# Fitting antibody loops to the surface of RlpA

The target is RlpA, an endolytic peptidoglycan transglycosylase from Hyphomicrobiales.

Target sequence: MGHRLNAAAAMIAASLAFTFSTGTASAQCGAASWYALTSKTASGERMNPAAMTAAHRSLPFGTKIKVVNKANGKSVVVRINDRGPFAKGRVLDLSKAAAQQLGFIRSGHTPVCIDRLS

Starting antibody Fv, numbered sequentially along each chain: VH: QVQLVESGGGVVRPGRSLRLSCAASGFTDNFLIMNWVRQAPGKGLEWVAYIISYGVMKYYRDSVKGRFTISRDDSKNTLYLQMNSLRTEDTAVYYCARNGPYYSRGKGWNLIIDVWGLGTTVTVSS VL: DIVMTQSPLSLSVTPGEPASISCRSSQSLLDYYGYSFLDWYLQKPGHSPQLLIYLASDRFSGVPDRFSGSGSGTEYTLKISRVEAEDVGVYYCMQSIKNPVTFGQGTKLEIK

Co-folded model of the target and the binder:
């Protein structure tokens, strides 16, 4: 699934995203996918498939998260630079580079848990 | 080739329990999402529940919440549905179904229900 | 819950003629990026469902090109350009944008 936000939607989301999220001490878990389209992200950056970045529904842009692929135990650190509401069950969309390091390019999706680092 | 085969259906009285199984074979990759979908006699399809691999997330339709438990054993490639407190309206053919990953140009990767089992029949009657 | 309404519920078609099935949703099926989470299935008599079209318009592998899907938002259409005998069965639309996943009531297609 591609994650492109038009600028108006991103600005509205930013103004409403006071926050929450979670500081859960426990990991947020669900499905992740990856995308490589080089459109403008909700943060205003161009999507760069080679950068270690991700889309998340609510975490502030610039947040670093540790992402663990539950299928194989691999992990990466990525920076949130995009927004993405998903189909139910999806929690994260990753850059191609992050998906490559997590080992799920061919499957397109993997079960993950994420922890906020910053 | 991927195949899904359900078992464990039967005829039971209201209030009883059944456990359905779905054996998956022919997979070369981990499967991510498995579903139960049911079809009452002469009626349409009704989604029941899904589970994501490694149990990271489960969802149920409201009418079965608290009575049904979906689970999976990834080492056996088997999906389960524990059905407690069965009611006559639970009478149906129960299908297991999996979501496979599909890339769509301009739309990215998506998980689409692409493989269905043969179904197992549950009848709840006095 | 998103209610999915199909029209017609039954359809009788002369072989070789076109058929069209509508599916309307009570809420938009567009995700945040504007992609439609609407899939079409065929259940042939005595069989389990099989996928025809996903994401409103993408034809599943092995599905003949006489099947096409279109639509967006709350209105979707499955078209069969020339109906063949193997196309008989019940057609369902399905949304997966919100839990619970819901199906339309089904449209039975028969040959005249």
């Amino acid at each position: 699934m591609g994650h492109r936000l038009n600028a108006a939607a991103a600005m509205i989301a930013a103004s409403l995203a006071f926050t929450f999220s979670t500081g859960t001490a426990s990991a947020q878990c669900g499905a992740a996918s990856w995308y490589a389209l080089t459109s403008k992200t909700a943060s205003g950056e161009r999507m760069n498939p080679a950068a270690m970045t991700a889309a998340h529904r609510s975490l502030p842009f610039g947040t670093k998260i540790k992402v663990v692929n539950k299928a194989n135990g691999k992990s990466v650190v990525v920076r949130i630079n995009d927004r993405g509401p998903f189909a139910k069950g999806r929690v994260l969309d990753l850059s191609k580079a992050a998906a490559q390091q997590l080992g799920f390019i061919r499957s397109g999706h993997t079960p993950v848990c994420i922890d906020r680092l910053s | 080739q991927v195949q899904l085969v359900e078992s464990g259906g039967g005829v039971v009285r209201p209030g009883r329990s059944l456990r359905l199984s779905c054996a998956a074979s022919g997979f070369t990759d981990n499967f991510l999402i498995m579903n139960w979908v049911r079809q009452a006699p002469g009626k349409g399809l009704e989604w029941v529940a899904y589970i994501i691999s490694y149990g990271v997330m489960k969802y149920y339709r409201d009418s079965v919440k608290g009575r049904f438990t979906i689970s999976r054993d990834d080492s056996k490639n088997t999906l389960y549905l524990q059905m407690n407190s069965l009611r006559t309206e639970d009478t149906a053919v129960y299908y297991c179904a999996r979501n496979g990953p599909y890339y769509s140009r301009g739309k990215g990767w998506n998980l689409i229900i692409d493989v269905w089992g043969l179904g197992t029949t549950v009848t709840v009657s006095s | 819950d998103i209610v999915m309404t199909q029209s017609p519920l039954s359809l009788s078609v002369t072989p070789g003629e076109p058929a069209s099935i509508s599916c309307r949703s009570s809420q938009s099926l567009l995700d945040y990026y504007g992609y439609s989470f609407l899939d079409w299935y065929l259940q042939k008599p005595g069989h389990s469902p099989q996928l025809l079209i996903y994401l409103a318009s993408d034809r599943f592998s092995g599905v003949p090109d006489r099947f096409s899907g279109s639509g967006s938002g709350t209105e979707y259409t499955l078209k069969i350009s020339r109906v063949e005998a193997e196309d008989v069965g019940v057609y369902y639309c399905m949304q997966s944008i919100k839990n619970p996943v819901t199906f339309g009531q089904g449209t039975k297609l028969e040959i005249k």

All structures and binding outcomes here are computer predictions, not measurements.

## The second heavy loop and first light loop

Round 1 changes heavy Tyr54 to Gly, heavy Asn110 to Glu and light Tyr33 to Arg, and is computed to be unfavorable. Heavy Tyr54 originally rests against target Lys70, Ala71 and Pro111, while the other two residues only graze the target. Glycine has no side chain to cover that patch, but the variant has no reliable predicted placement, so the cause is uncertain.

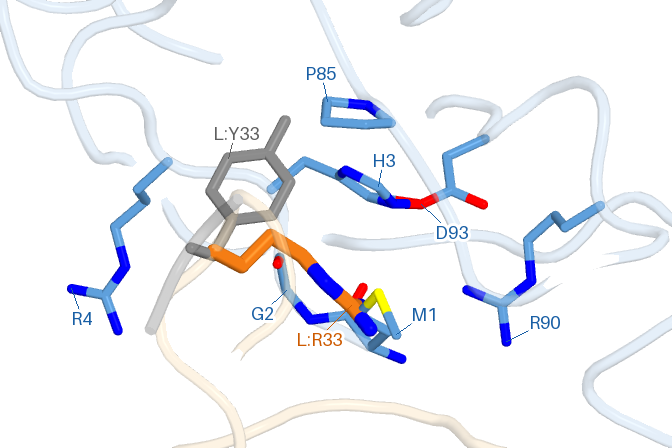
Light Tyr33 to Arg, overlaid on the earlier pose near target Pro85, Arg90 and Asp93, with the old side chain gray, the new one orange and target residues blue. Here and below, any dashes link polar atoms that lie close in one sampled model; the description keeps to bonds found in a majority of the models.

Round 2 combines heavy Tyr54 to Pro, heavy Leu111 to Phe and light Ser96 to Arg. Against the starting design, it is computed to be strongly unfavorable, and its contacts are unclear. Proline may distort the loop, or phenylalanine may crowd target His109 where leucine fits.

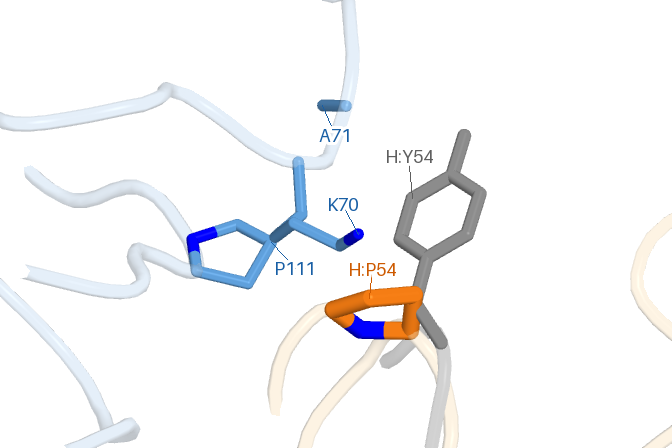
Heavy Tyr54 to Pro, overlaid on the earlier pose beside target Lys70, Ala71 and Pro111.

Light Tyr33 to Ile, alone in round 3, is also computed to be strongly unfavorable. The tyrosine merely brushes target Asp82 and Arg83, yet with isoleucine the antibody cannot be placed confidently. Those faint contacts do not explain so large an effect.

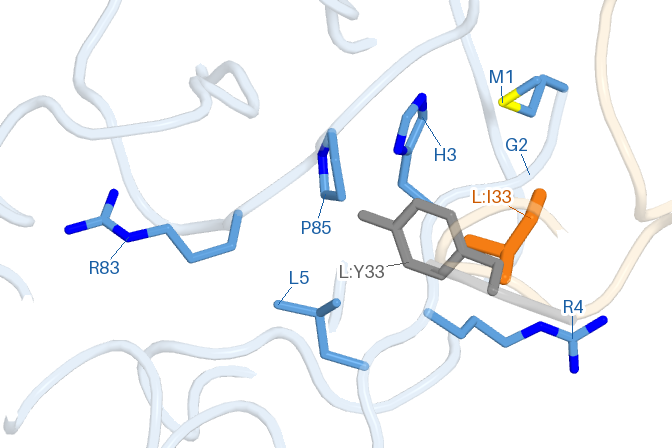
Light Tyr33 to Ile, superimposed on the earlier pose near target Arg83 and Pro85.

Round 4 brings heavy Gly108 to Glu, light Tyr33 to Leu and light Phe37 to Tyr. The computed result is again strongly unfavorable, with no dependable pose. Beforehand, heavy Gly108 has no steady partner and light Phe37 leans on target Ala87. Leucine may share isoleucine's problem at light position 33, though any of the changes could contribute.

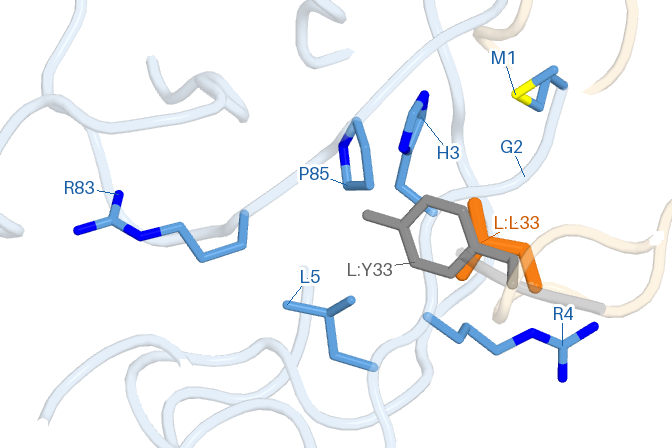
Light Tyr33 to Leu, superimposed on the earlier pose near target Arg83 and Pro85.

## The third heavy loop

In round 5, heavy Pro101 to Thr is computed to be neutral. Proline skims target Ser107 and His109, whereas threonine settles against that histidine, and heavy Met57 gains contact with target Gly30. The added contact brings no clear predicted benefit, so the starting design stays.

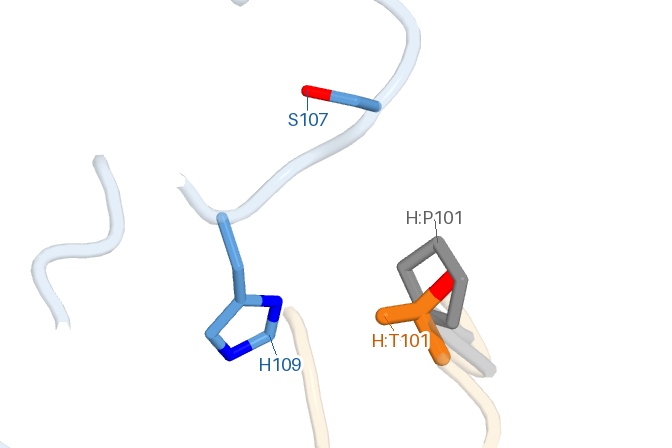
Heavy Pro101 to Thr beside target Ser107 and His109.

Heavy Lys107 to Gln, Trp109 to Ile and Asn110 to Asp make up round 6, which is computed to be strongly unfavorable. Of the original three, only the tryptophan is well engaged, lying against target Trp34 and Gly108 and hydrogen bonding through its backbone to target Arg90. Losing its broad ring is a plausible cause, but the change is not isolated and the new pose is unreliable.

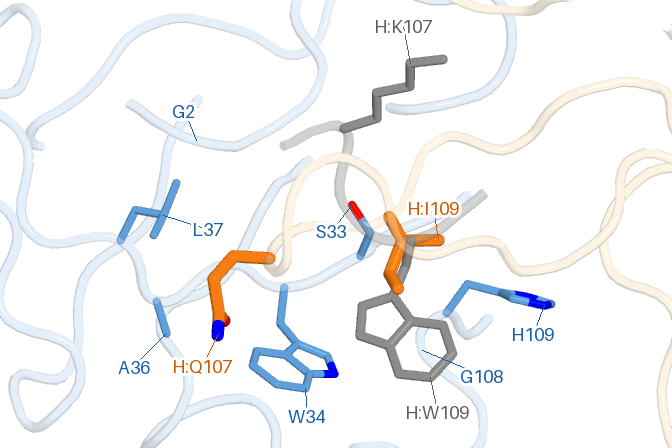
Heavy Trp109 to Ile and Lys107 to Gln, with target Trp34, Gly108 and His109.

## Around target Pro111

Round 7 tries heavy Tyr54 to Met, heavy Lys107 to Phe and light Ile97 to Gln, and is computed to be unfavorable. The latter two positions start with little or no target contact. Flexible methionine may cover target Pro111 less well than a flat ring, although no trustworthy pose emerges to show it.

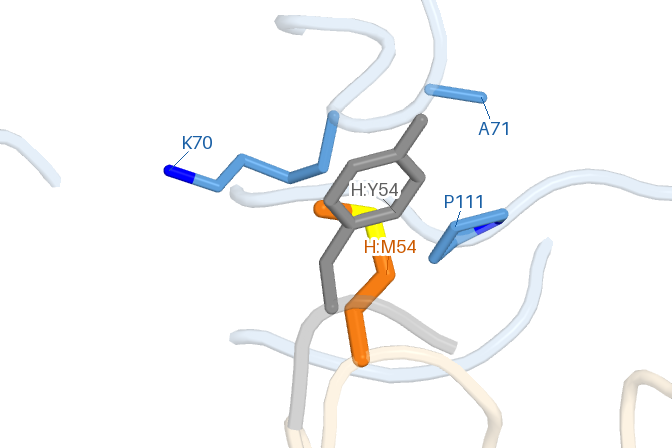
Heavy Tyr54 to Met beside target Lys70, Ala71 and Pro111.

For round 8, with heavy Tyr54 to Trp, light Tyr33 to Leu and light Tyr35 to Gln, the computed outcome is unfavorable too. The new contacts are uncertain, and light Tyr35 has no steady ones to lose. Tryptophan may be too bulky for the tyrosine's patch, or the leucine may be responsible.

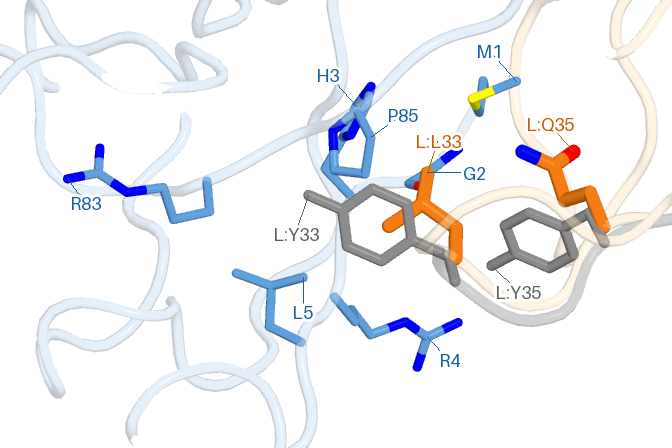
Light Tyr33 to Leu and Tyr35 to Gln, overlaid on the earlier pose near target Arg83 and Pro85.

Round 9 changes only heavy Tyr54 to Phe and is computed to make little difference. The ring still covers target Lys70, Ala71 and Pro111, suggesting that the hydroxyl is dispensable. Elsewhere, heavy Trp109 gains contact with target His109 and loses its hydrogen bond to target Arg90. The starting sequence remains the best design so far.

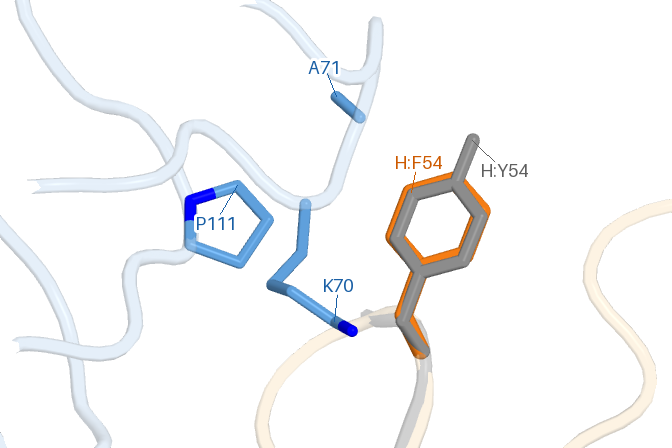
Heavy Tyr54 to Phe beside target Lys70, Ala71 and Pro111.

## The target stretch from Asp82 to Asp93

Round 10 takes light Tyr33 to Arg by itself, and it is computed to be favorable. Where tyrosine only brushes the surface, arginine forms a salt bridge with target Asp93, which apparently outweighs the nearby positive charge of target Arg90. Light Tyr32 also gains contact with target Ala55 and Gly84, and heavy Met57 with target Gly30.

This becomes the best design so far. Round 1 contains the same arginine, so its setback probably comes from one or both heavy changes.

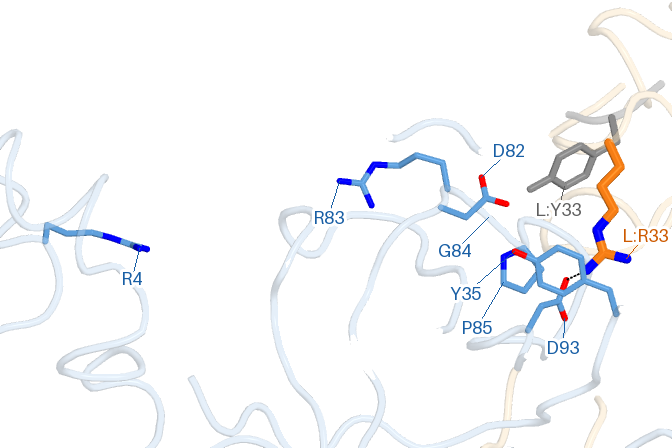
Light Tyr33 to Arg among target Tyr35, Asp82, Arg83 and Asp93.

Adding light Val101 to Trp in round 11 is computed to be unfavorable. Either side chain touches target Lys88, but light Tyr32 loses contact with target Ala55. The larger ring may nudge the interface out of position, and valine stays.

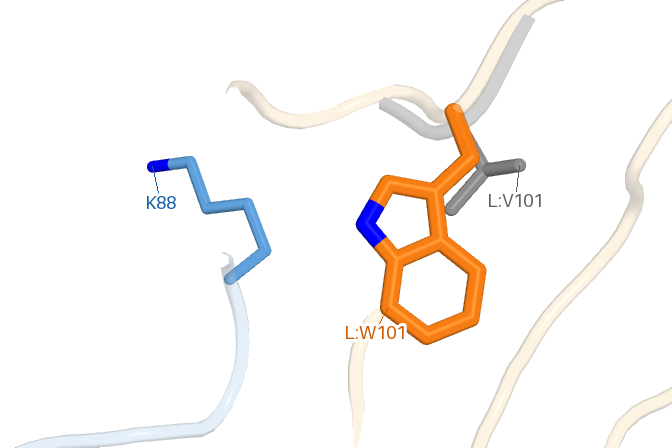
Light Val101 to Trp beside target Lys88.

Round 12 introduces heavy Ile33 to Leu, heavy Asn99 to Asp and light Asp31 to His, a set computed to be strongly favorable. Both heavy positions previously just graze target Lys88. Now leucine presses against it and aspartate forms a salt bridge with it, a pairing that suits lysine's greasy stem and charged tip.

Light His31 lightly touches target Pro85 and Phe86, where the aspartate has no steady contact. Light Ser96 closes in on target Lys88, and light Tyr32 trades its contact with target Ala55 for a hydrogen bond to the backbone of target Arg83. Enclosing the lysine is a likely explanation, though no single change can take the credit. All three carry forward into the best design so far.

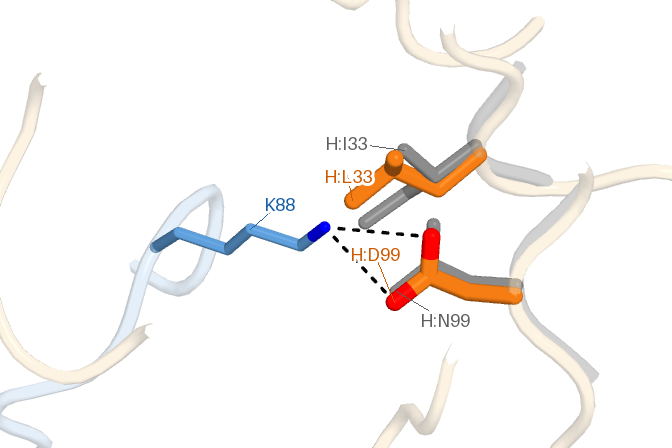
Heavy Ile33 to Leu and Asn99 to Asp around target Lys88.

## Along the target backbone

Round 13, with heavy Met57 to His, light Tyr32 to Ala and light Ile97 to Glu, is computed to be unfavorable and is dropped. Alanine still reaches target Phe86 but gives up the tyrosine's hydrogen bond and its packing against target Arg83 and Gly84. Glutamate puts a charge against that same nonpolar phenylalanine. Histidine only skims target Gly30 and Gly89, where methionine sits closely, and heavy Ile52 loses both as well. New contacts, including a hydrogen bond from light Arg33 to the backbone of target Arg83, apparently do not compensate.

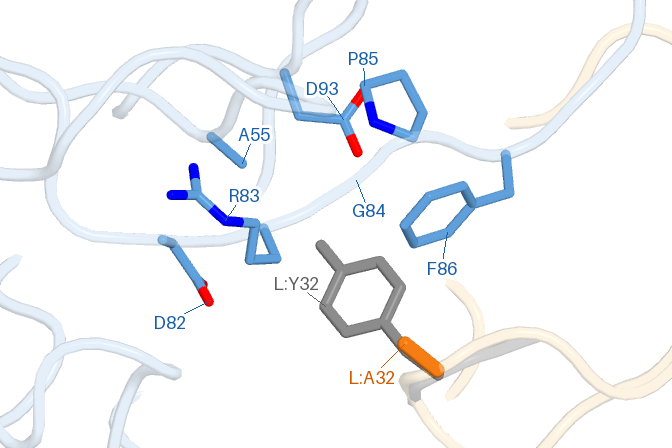
Light Tyr32 to Ala near target Arg83, Gly84 and Phe86.

In round 14, heavy Tyr50 to Phe is computed to be about neutral. The ring stays against target Lys88 and Gly89 but loses a hydrogen bond to that glycine's backbone, so packing seems to matter more here than the hydroxyl. Tyrosine is retained.

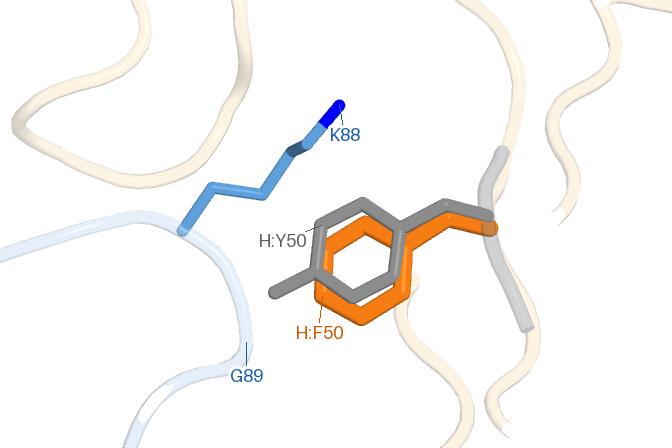
Heavy Tyr50 to Phe beside target Lys88 and Gly89.

## The whole interface

The best design overall comes from round 12 and carries heavy Ile33 to Leu, heavy Asn99 to Asp, light Asp31 to His and light Tyr33 to Arg. It is computed to be far more favorable than the start, with moderate confidence in its interface.

Final sequence: VH: QVQLVESGGGVVRPGRSLRLSCAASGFTDNFLLMNWVRQAPGKGLEWVAYIISYGVMKYYRDSVKGRFTISRDDSKNTLYLQMNSLRTEDTAVYYCARDGPYYSRGKGWNLIIDVWGLGTTVTVSS VL: DIVMTQSPLSLSVTPGEPASISCRSSQSLLHYRGYSFLDWYLQKPGHSPQLLIYLASDRFSGVPDRFSGSGSGTEYTLKISRVEAEDVGVYYCMQSIKNPVTFGQGTKLEIK

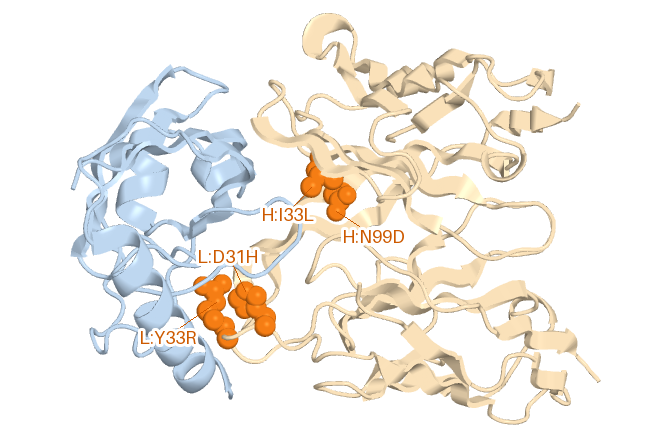
The final complex, with the target pale blue, the antibody pale orange and side chains that differ from the start as orange spheres.

The predictions favor a binder that complements two target charges. Target Asp93 pairs with arginine at light position 33. Target Lys88 pairs with an acid at heavy position 99, surrounded by heavy Leu33 and Tyr50 and compact light Ser96 and Val101.

They also favor keeping the broad packing: aromatic rings at heavy positions 50 and 54, where tyrosine or phenylalanine serves, and probably heavy Trp109 and light Tyr32, though these two are only replaced alongside other changes. The clearest things to avoid are isoleucine at light position 33 and tryptophan at light position 101. Leucine at light position 33 and non-aromatic residues at heavy position 54 are suspect on weaker evidence.